The target is translin from Rhodospirillaceae, represented here by a sequence that may be a single domain of the protein.

Target sequence: MAPPLPPEARVTQELENFLHLLEARIEALSQSATVLQRHGEHPPRFADYARTRSLTSECLAFSIVIERRIDLLPEAKKATALDRFDSLTVLIWATLLDCSLTFLKAIAKEEYLPLGSREVFLHEIKTLYDAYNTLIQDRYFHKVEEETLRKCKSAEKILHEIIERAPRLLDLSAPESP

The site is a largely helical surface that mixes aliphatic and aromatic side chains with charged ones. A 67-residue minibinder meets it with its first and third helices.

Starting design: MKKLSDEEKRKIIKEVYKKLLKAYKKGDKKKLNEIGKEFKSKFGGNDRISPFLLIIVIIMLFFIKRR

Folding the sequences together gives this model.
């Protein structure tokens, strides 16, 4: 009968398993995001949006668990695990940046928000802000691809436009304001 | 404790936002926080607009900090 793994090896193996699970969830998120972004002449289905949001929540939840597990690693192993985790974090936020940016660009062409879309709009603004704020940090900058950096510039522009347009967006029921 | 009409709410909201934007353009972080807190207390958490204005204030403060 083989001896049980030492405690340090067990922590390392469990973290590796969580990292693989996170990678699988990021792949699913990326696929769902691609489907969501194909809304050319018709709006995306709510089911597709809801799936992307559910996968986002799962990825962020796994990230919390993984970060706590990295804190439990021997110091010698923390740097490598953190580097891999940071790469996955960039993938998550780059995907969310792209989704929210596409969604908000489409809405920016509208004169007013349809009823029932206010909660979605708020969530996408928050997501865009969180993605932008995360991806520009020194911790992540060297892992962010040039295409994603260009999208960060677009995100900054959209966030400024949201600030300027907020009075109309705050009306939420009618475009005509004195 | 008088209930505000939709027109009165809309007017107050536009006035609050003009003050927020003015403070933002001046880079006045203290004034932004004061206006945001005043508005949040006035409308509370049950108002659909308070979360939106709070998010806007957070974004405004973020961009001011990075100047």
């Amino acid at each position: 009968m083989a001896p049980p793994l030492p405690p340090e090896a067990r922590v390392t193996q469990e973290l590796e398993n969580f990292l693989h699970l996170l990678e699988a969830r990021i792949e699913a998120l990326s696929q769902s995001a691609t489907v969501l972004q194909r809304h050319g002449e018709h709006p995306p289905r709510f089911a597709d949006y809801a799936r992307t949001r559910s996968l986002t929540s799962e990825c962020l939840a796994f990230s919390i668990v993984i970060e706590r597990r990295i804190d439990l690693l021997p110091e010698a192993k923390k740097a490598t695990a953190l580097d891999r985790f940071d790469s996955l974090t960039v993938l998550i936020w780059a995907t969310l940046l792209d989704c929210s940016l596409t969604f908000l660009k489409a809405i920016a062409k509208e004169e007013y928000l349809p009823l029932g879309s206010r909660e979605v709009f708020l969530h996408e603004i928050k997501t865009l802000y969180d993605a932008y704020n995360t991806l520009i940090q020194d911790r992540y900058f060297h892992k962010v691809e040039e295409e994603t950096l260009r999208k960060c510039k677009s995100a900054e522009k959209i966030l400024h436009e949201i600030i300027e347009r907020a009075p109309r967006l705050l009306d939420l029921s009618a475009p005509e304001s004195p | 404790m008088k209930k505000l009409s939709d027109e009165e709410k809309r007017k107050i909201i536009k006035e609050v936002y003009k003050k927020l934007l003015k403070a933002y353009k001046k880079g006045d972080k203290k004034k932004l926080n004061e206006i945001g807190k005043e508005f949040k207390s006035k409308f509370g958490g049950n108002d659909r607009i308070s979360p939106f204005l709070l998010i806007i204030v957070i974004i405004m403060l973020f961009f001011i900090k990075r100047r």

All structures and binding outcomes described here are computed, and none has been measured. Residues numbered up to 67 belong to the binder, and those from 118 onward to the target. Each design makes one substitution in the incumbent, the best design so far, and is compared with it.

## Design 1: R48Y

R48Y, in the third helix, is predicted to improve binding. The original arginine lies against the target's R118, bringing like charges together. Tyrosine keeps that contact and also reaches L122. The benefit plausibly comes from removing the repulsion while supplying a flat ring for both side chains to rest on. Y48 is carried forward.

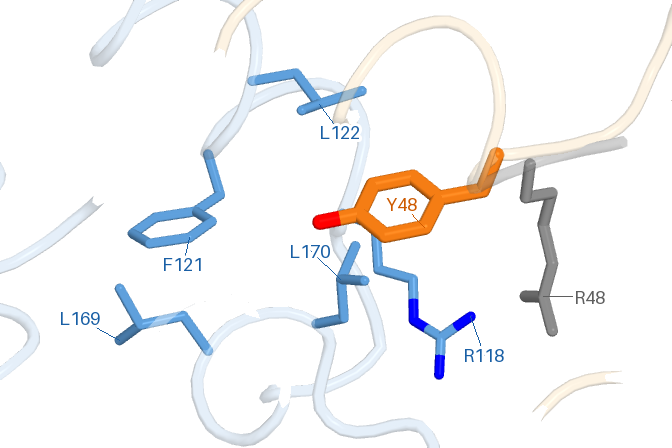
R48Y beside target R118, L122 and L170, with the old side chain gray, the new one orange and target residues blue. In every panel, a dashed line is a polar contact in that particular model; the description keeps to bonds found in a majority of the models.

## Design 2: F62Y

F62Y probably makes a far worse binder. In the third helix, F62 sits among the target's Y129, Y132, N133 and I136. With tyrosine, no reliable bound arrangement emerges, so its contacts cannot be read. The only chemical addition is a hydroxyl, which may lack room or a hydrogen-bonding partner. F62 stays.

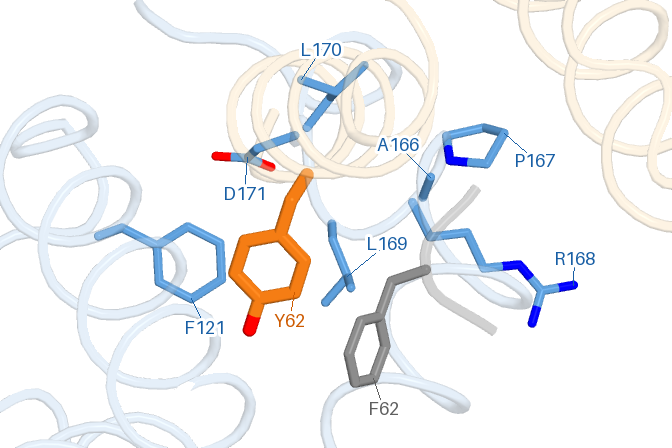
F62Y laid onto the earlier design's pose, with target F121 and A166 through D171 drawn.

## Design 3: R66W

In the R66W mutant, predicted binding is greatly diminished. R66, at the end of the third helix, rests against the target's I136. Tryptophan might seem a natural partner for isoleucine, but the complex can no longer be modelled with confidence. A rigid ring may fit poorly where a flexible, charged chain is accommodated. The incumbent stands.

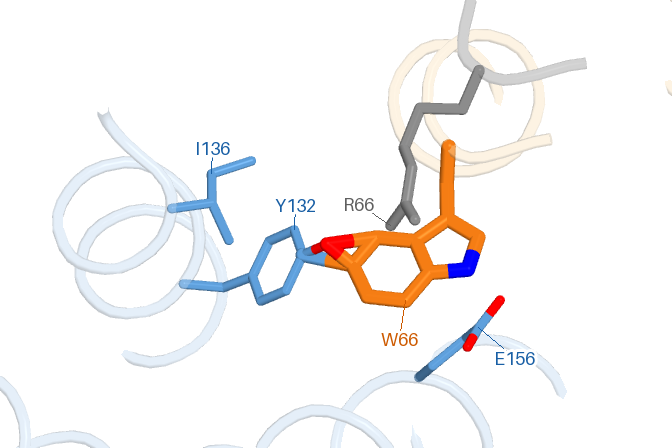
R66W near target Y132, I136 and E156.

## Design 4: I13V

With I13V, the modelled complex seems more tightly bound. This first-helix position touches the target's L170 both before and after, so the contacts do not explain the gain. Valine, shorter by one carbon, may let the helix settle more comfortably. V13 joins Y48 in the incumbent.

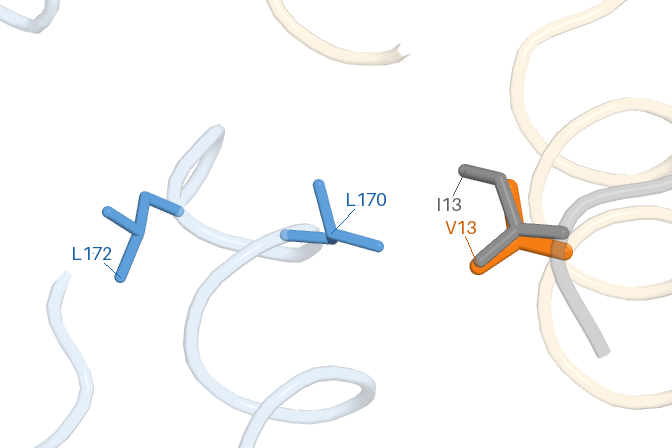
I13V with target L170 and L172.

## Design 5: Y48V

Y48V is expected to impair binding severely. In the incumbent, the tyrosine spans the target's R118, L122 and L170. Valine retains R118 but loses the leucines, which suggests that removing the original charge is not enough and that the position also needs reach. Y48 is kept.

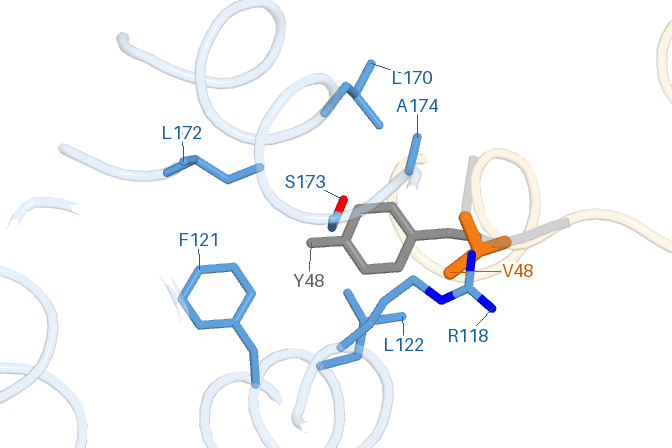
Y48V amid target R118, F121, L122 and L170.

## Design 6: Y48Q

Y48Q is probably a much weaker binder. Glutamine is longer than valine, yet it only grazes R118 and likewise gives up L122 and L170. Taken together, the variants at position 48 suggest that a broad, uncharged aromatic surface suits this patch. The tyrosine again remains.

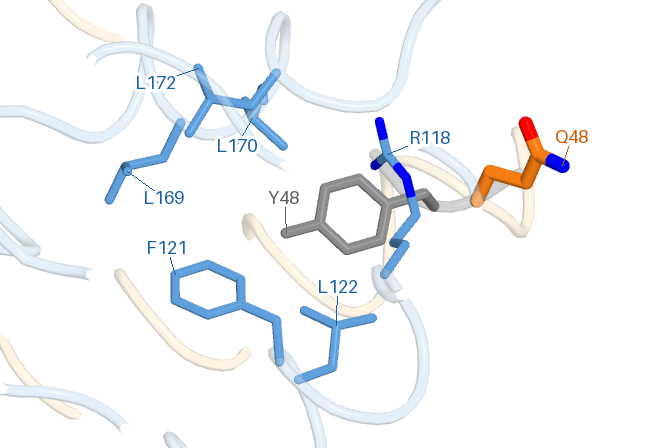
Y48Q facing target R118, L122, L169 and L170.

## Design 7: P51R

The P51R mutant shows enhanced binding in the prediction. Proline, in the third helix, makes only glancing contact with the target's L122. Arginine lays its chain against that leucine and forms a salt bridge with E119. The side chain that met a like charge at position 48 thus finds an opposite one here. Replacing proline may also steady the helix. R51 is adopted.

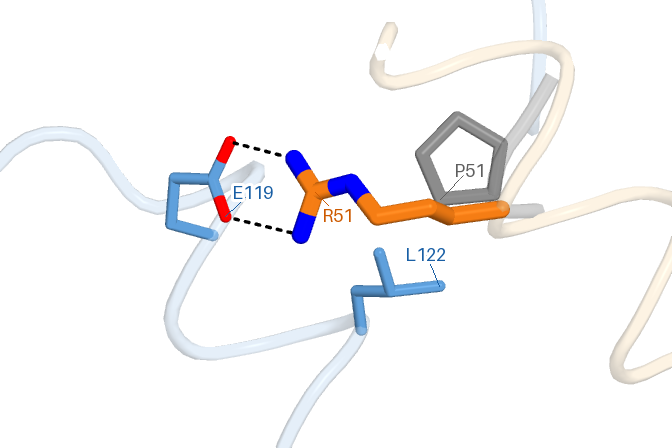
P51R alongside target E119 and L122.

## Design 8: Y17H

With Y17H, the computed complex appears more firmly held. In the first helix, tyrosine forms a hydrogen bond to the backbone of the target's I163 and contacts A166 and P167. Histidine preserves the bond and the P167 contact, exchanging A166 for E164.

Elsewhere, binder V13 now reaches P167, and Y48 gains a hydrogen bond to the backbone of R118. The smaller ring may allow the whole binder to seat better. H17 enters the incumbent.

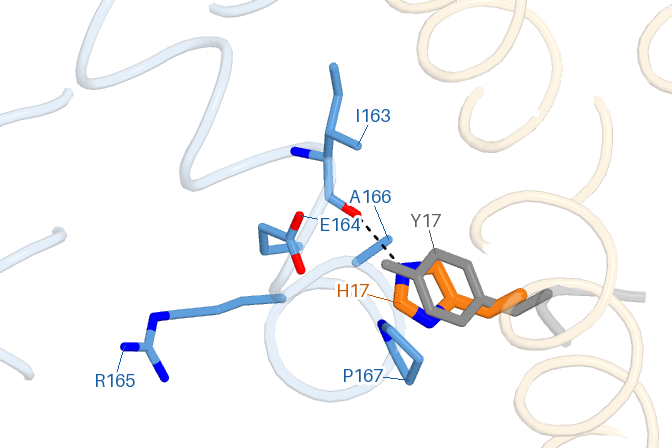
Y17H against target I163 through P167.

## Design 9: M60E

M60E is predicted to weaken binding sharply. The third-helix methionine leans on the target's I163, and the glutamate variant yields no dependable pose. A likely cause is the cost of stripping water from a carboxylate to place it against a hydrocarbon side chain. M60 is retained.

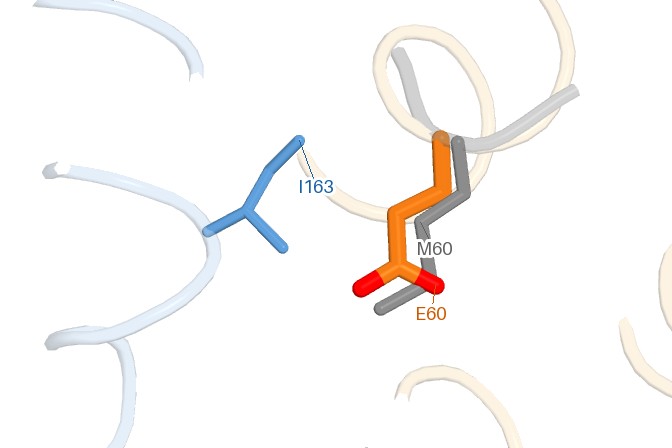
M60E next to target I163.

## Design 10: F62L

F62L is probably a neutral change for predicted binding. Leucine keeps Y129, Y132 and N133 but loses I136, while the neighboring binder residue F63 picks up Y132. Set beside F62Y, this suggests that the position can do without an aromatic ring provided the side chain stays nonpolar. With no clear gain, the incumbent keeps F62.

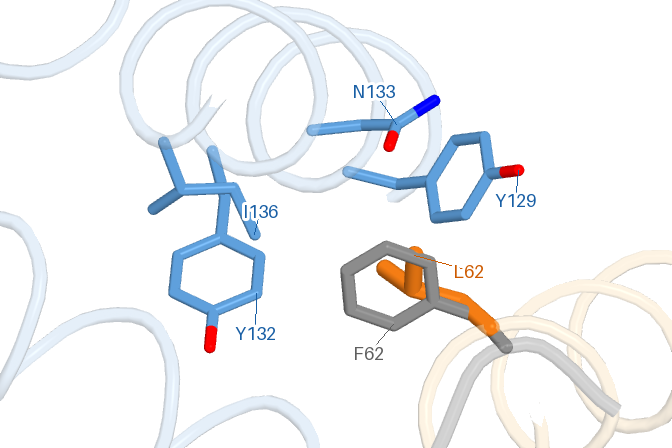
F62L among target Y129, Y132, N133 and I136.

## Design 11: V13W

Predicted binding is diminished in the V13W mutant. Tryptophan adds the target's A166 to valine's contacts with P167 and L170, and binder L21 comes against E164. However, Y48 loses its hydrogen bond to the R118 backbone. The extra bulk may shift the binder, a reading consistent with valine also outperforming isoleucine. V13 stays.

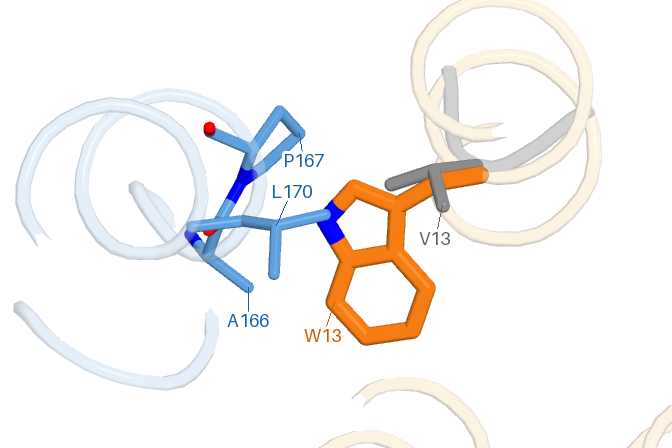
V13W beside target A166, P167 and L170.

## Design 12: L21V

With L21V, the modelled complex seems about as tightly bound as before. L21, in the first helix, merely brushes the target's I163 and E164, and valine makes no consistent contact with the target. Such a marginal contact apparently contributes little. The substitution is not carried forward.

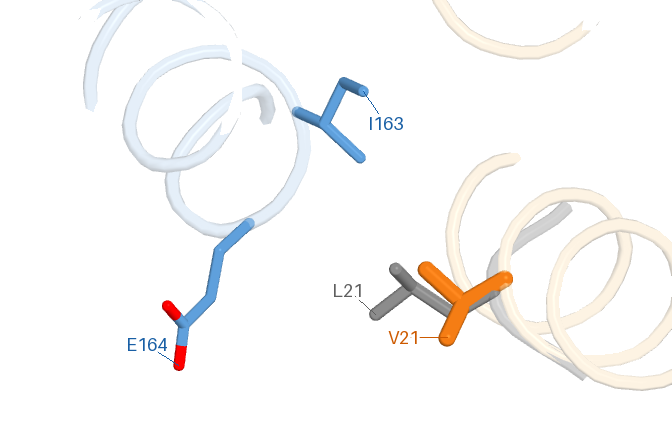
L21V near target I163 and E164.

## Design 13: I56L

I56L leaves predicted binding essentially unchanged. From the third helix, either isomer nestles against the target's I162, I163 and A166. Binder F63 gains Y132, while Y48 loses its backbone hydrogen bond to R118, so losing that bond does not always bring a penalty. Nonpolar volume seems to matter more here than branching. I56 remains.

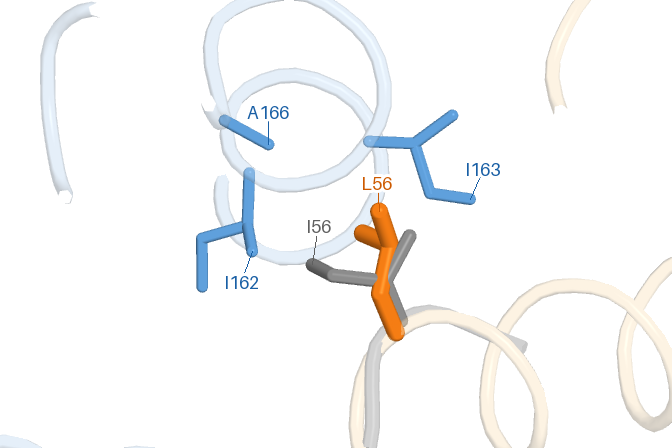
I56L with target I162, I163 and A166.

## Design 14: L53K

L53K is likely to make a far poorer binder. The third-helix leucine has only slight contact with the target's L170, and lysine only skims A166 and L170. Elsewhere in the binder, L21 gains E164 and F63 gains Y132, while H17 loses E164 and Y48 loses its bond to the R118 backbone.

These shifts do not readily explain so large a drop. The charge may be unwelcome beside a nonpolar patch, or leucine may support the binder's own fold. L53 is kept.

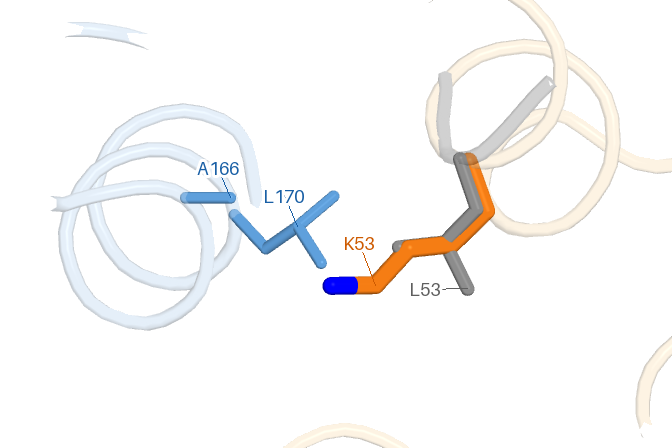
L53K opposite target A166 and L170.

## Design 15: I58Y

The I58Y mutant has reduced computed binding. Isoleucine, in the third helix, sits against the target's Y129, whereas the larger tyrosine scarcely meets it. Neighboring rings stack only when their geometry permits, and the compact aliphatic chain appears to fit better. The incumbent is unchanged.

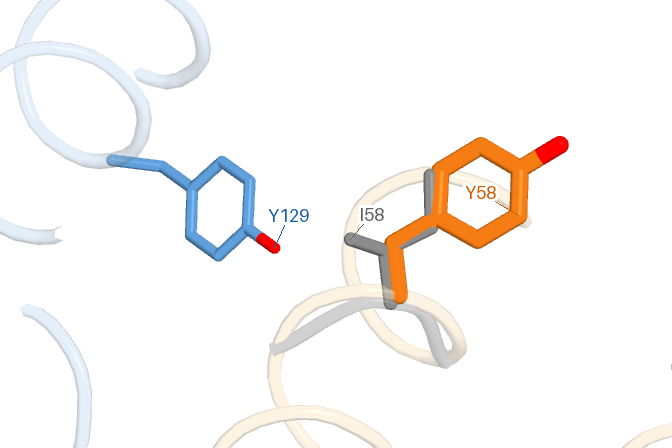
I58Y by target Y129.

## The final design

The best design overall is design 8, which combines I13V, Y17H, R48Y and P51R. It is predicted to bind far better than the starting design, and its interface is modelled with confidence.

Final sequence: MKKLSDEEKRKIVKEVHKKLLKAYKKGDKKKLNEIGKEFKSKFGGNDYISRFLLIIVIIMLFFIKRR

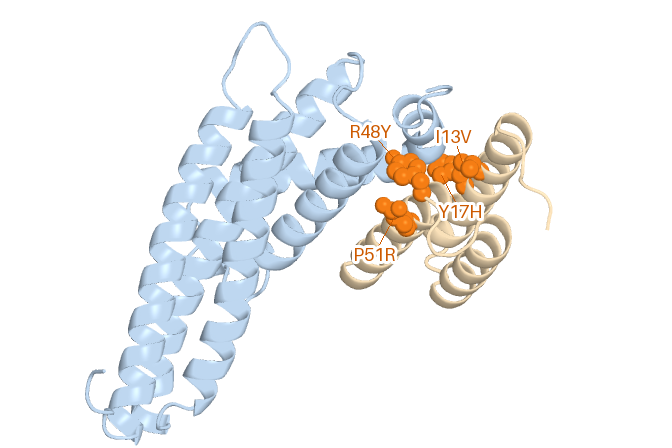
The whole final complex, with the target pale blue, the binder pale orange and side chains that differ from the start as orange spheres.

## What the target wants

The predictions favor a largely nonpolar third helix. Binder F52, I55, I56, I59 and F63, of which only I56 was varied, cover a target surface that includes L122, I125, L159, I163, A166 and L170. Leucine serves about as well as the original residue at 56 and 62, while isoleucine at 58, methionine at 60 and leucine at 53 are worth preserving.

Near the start of that helix, the models favor tyrosine at 48, which spans R118, L122 and L170 and forms hydrogen bonds to S173 and the R118 backbone. They also favor arginine at 51, paired with E119. On the first helix they prefer a small nonpolar side chain at 13 and histidine at 17, bonded to the I163 backbone. Position 21 tolerates shortening.

The predictions argue against a positive charge or a smaller, nonaromatic residue at 48, lysine at 53, glutamate at 60, tyrosine at 58 or 62, and tryptophan at 13 or 66. On this surface, added bulk appears useful only where it fits, and added charge only where it meets a complementary partner.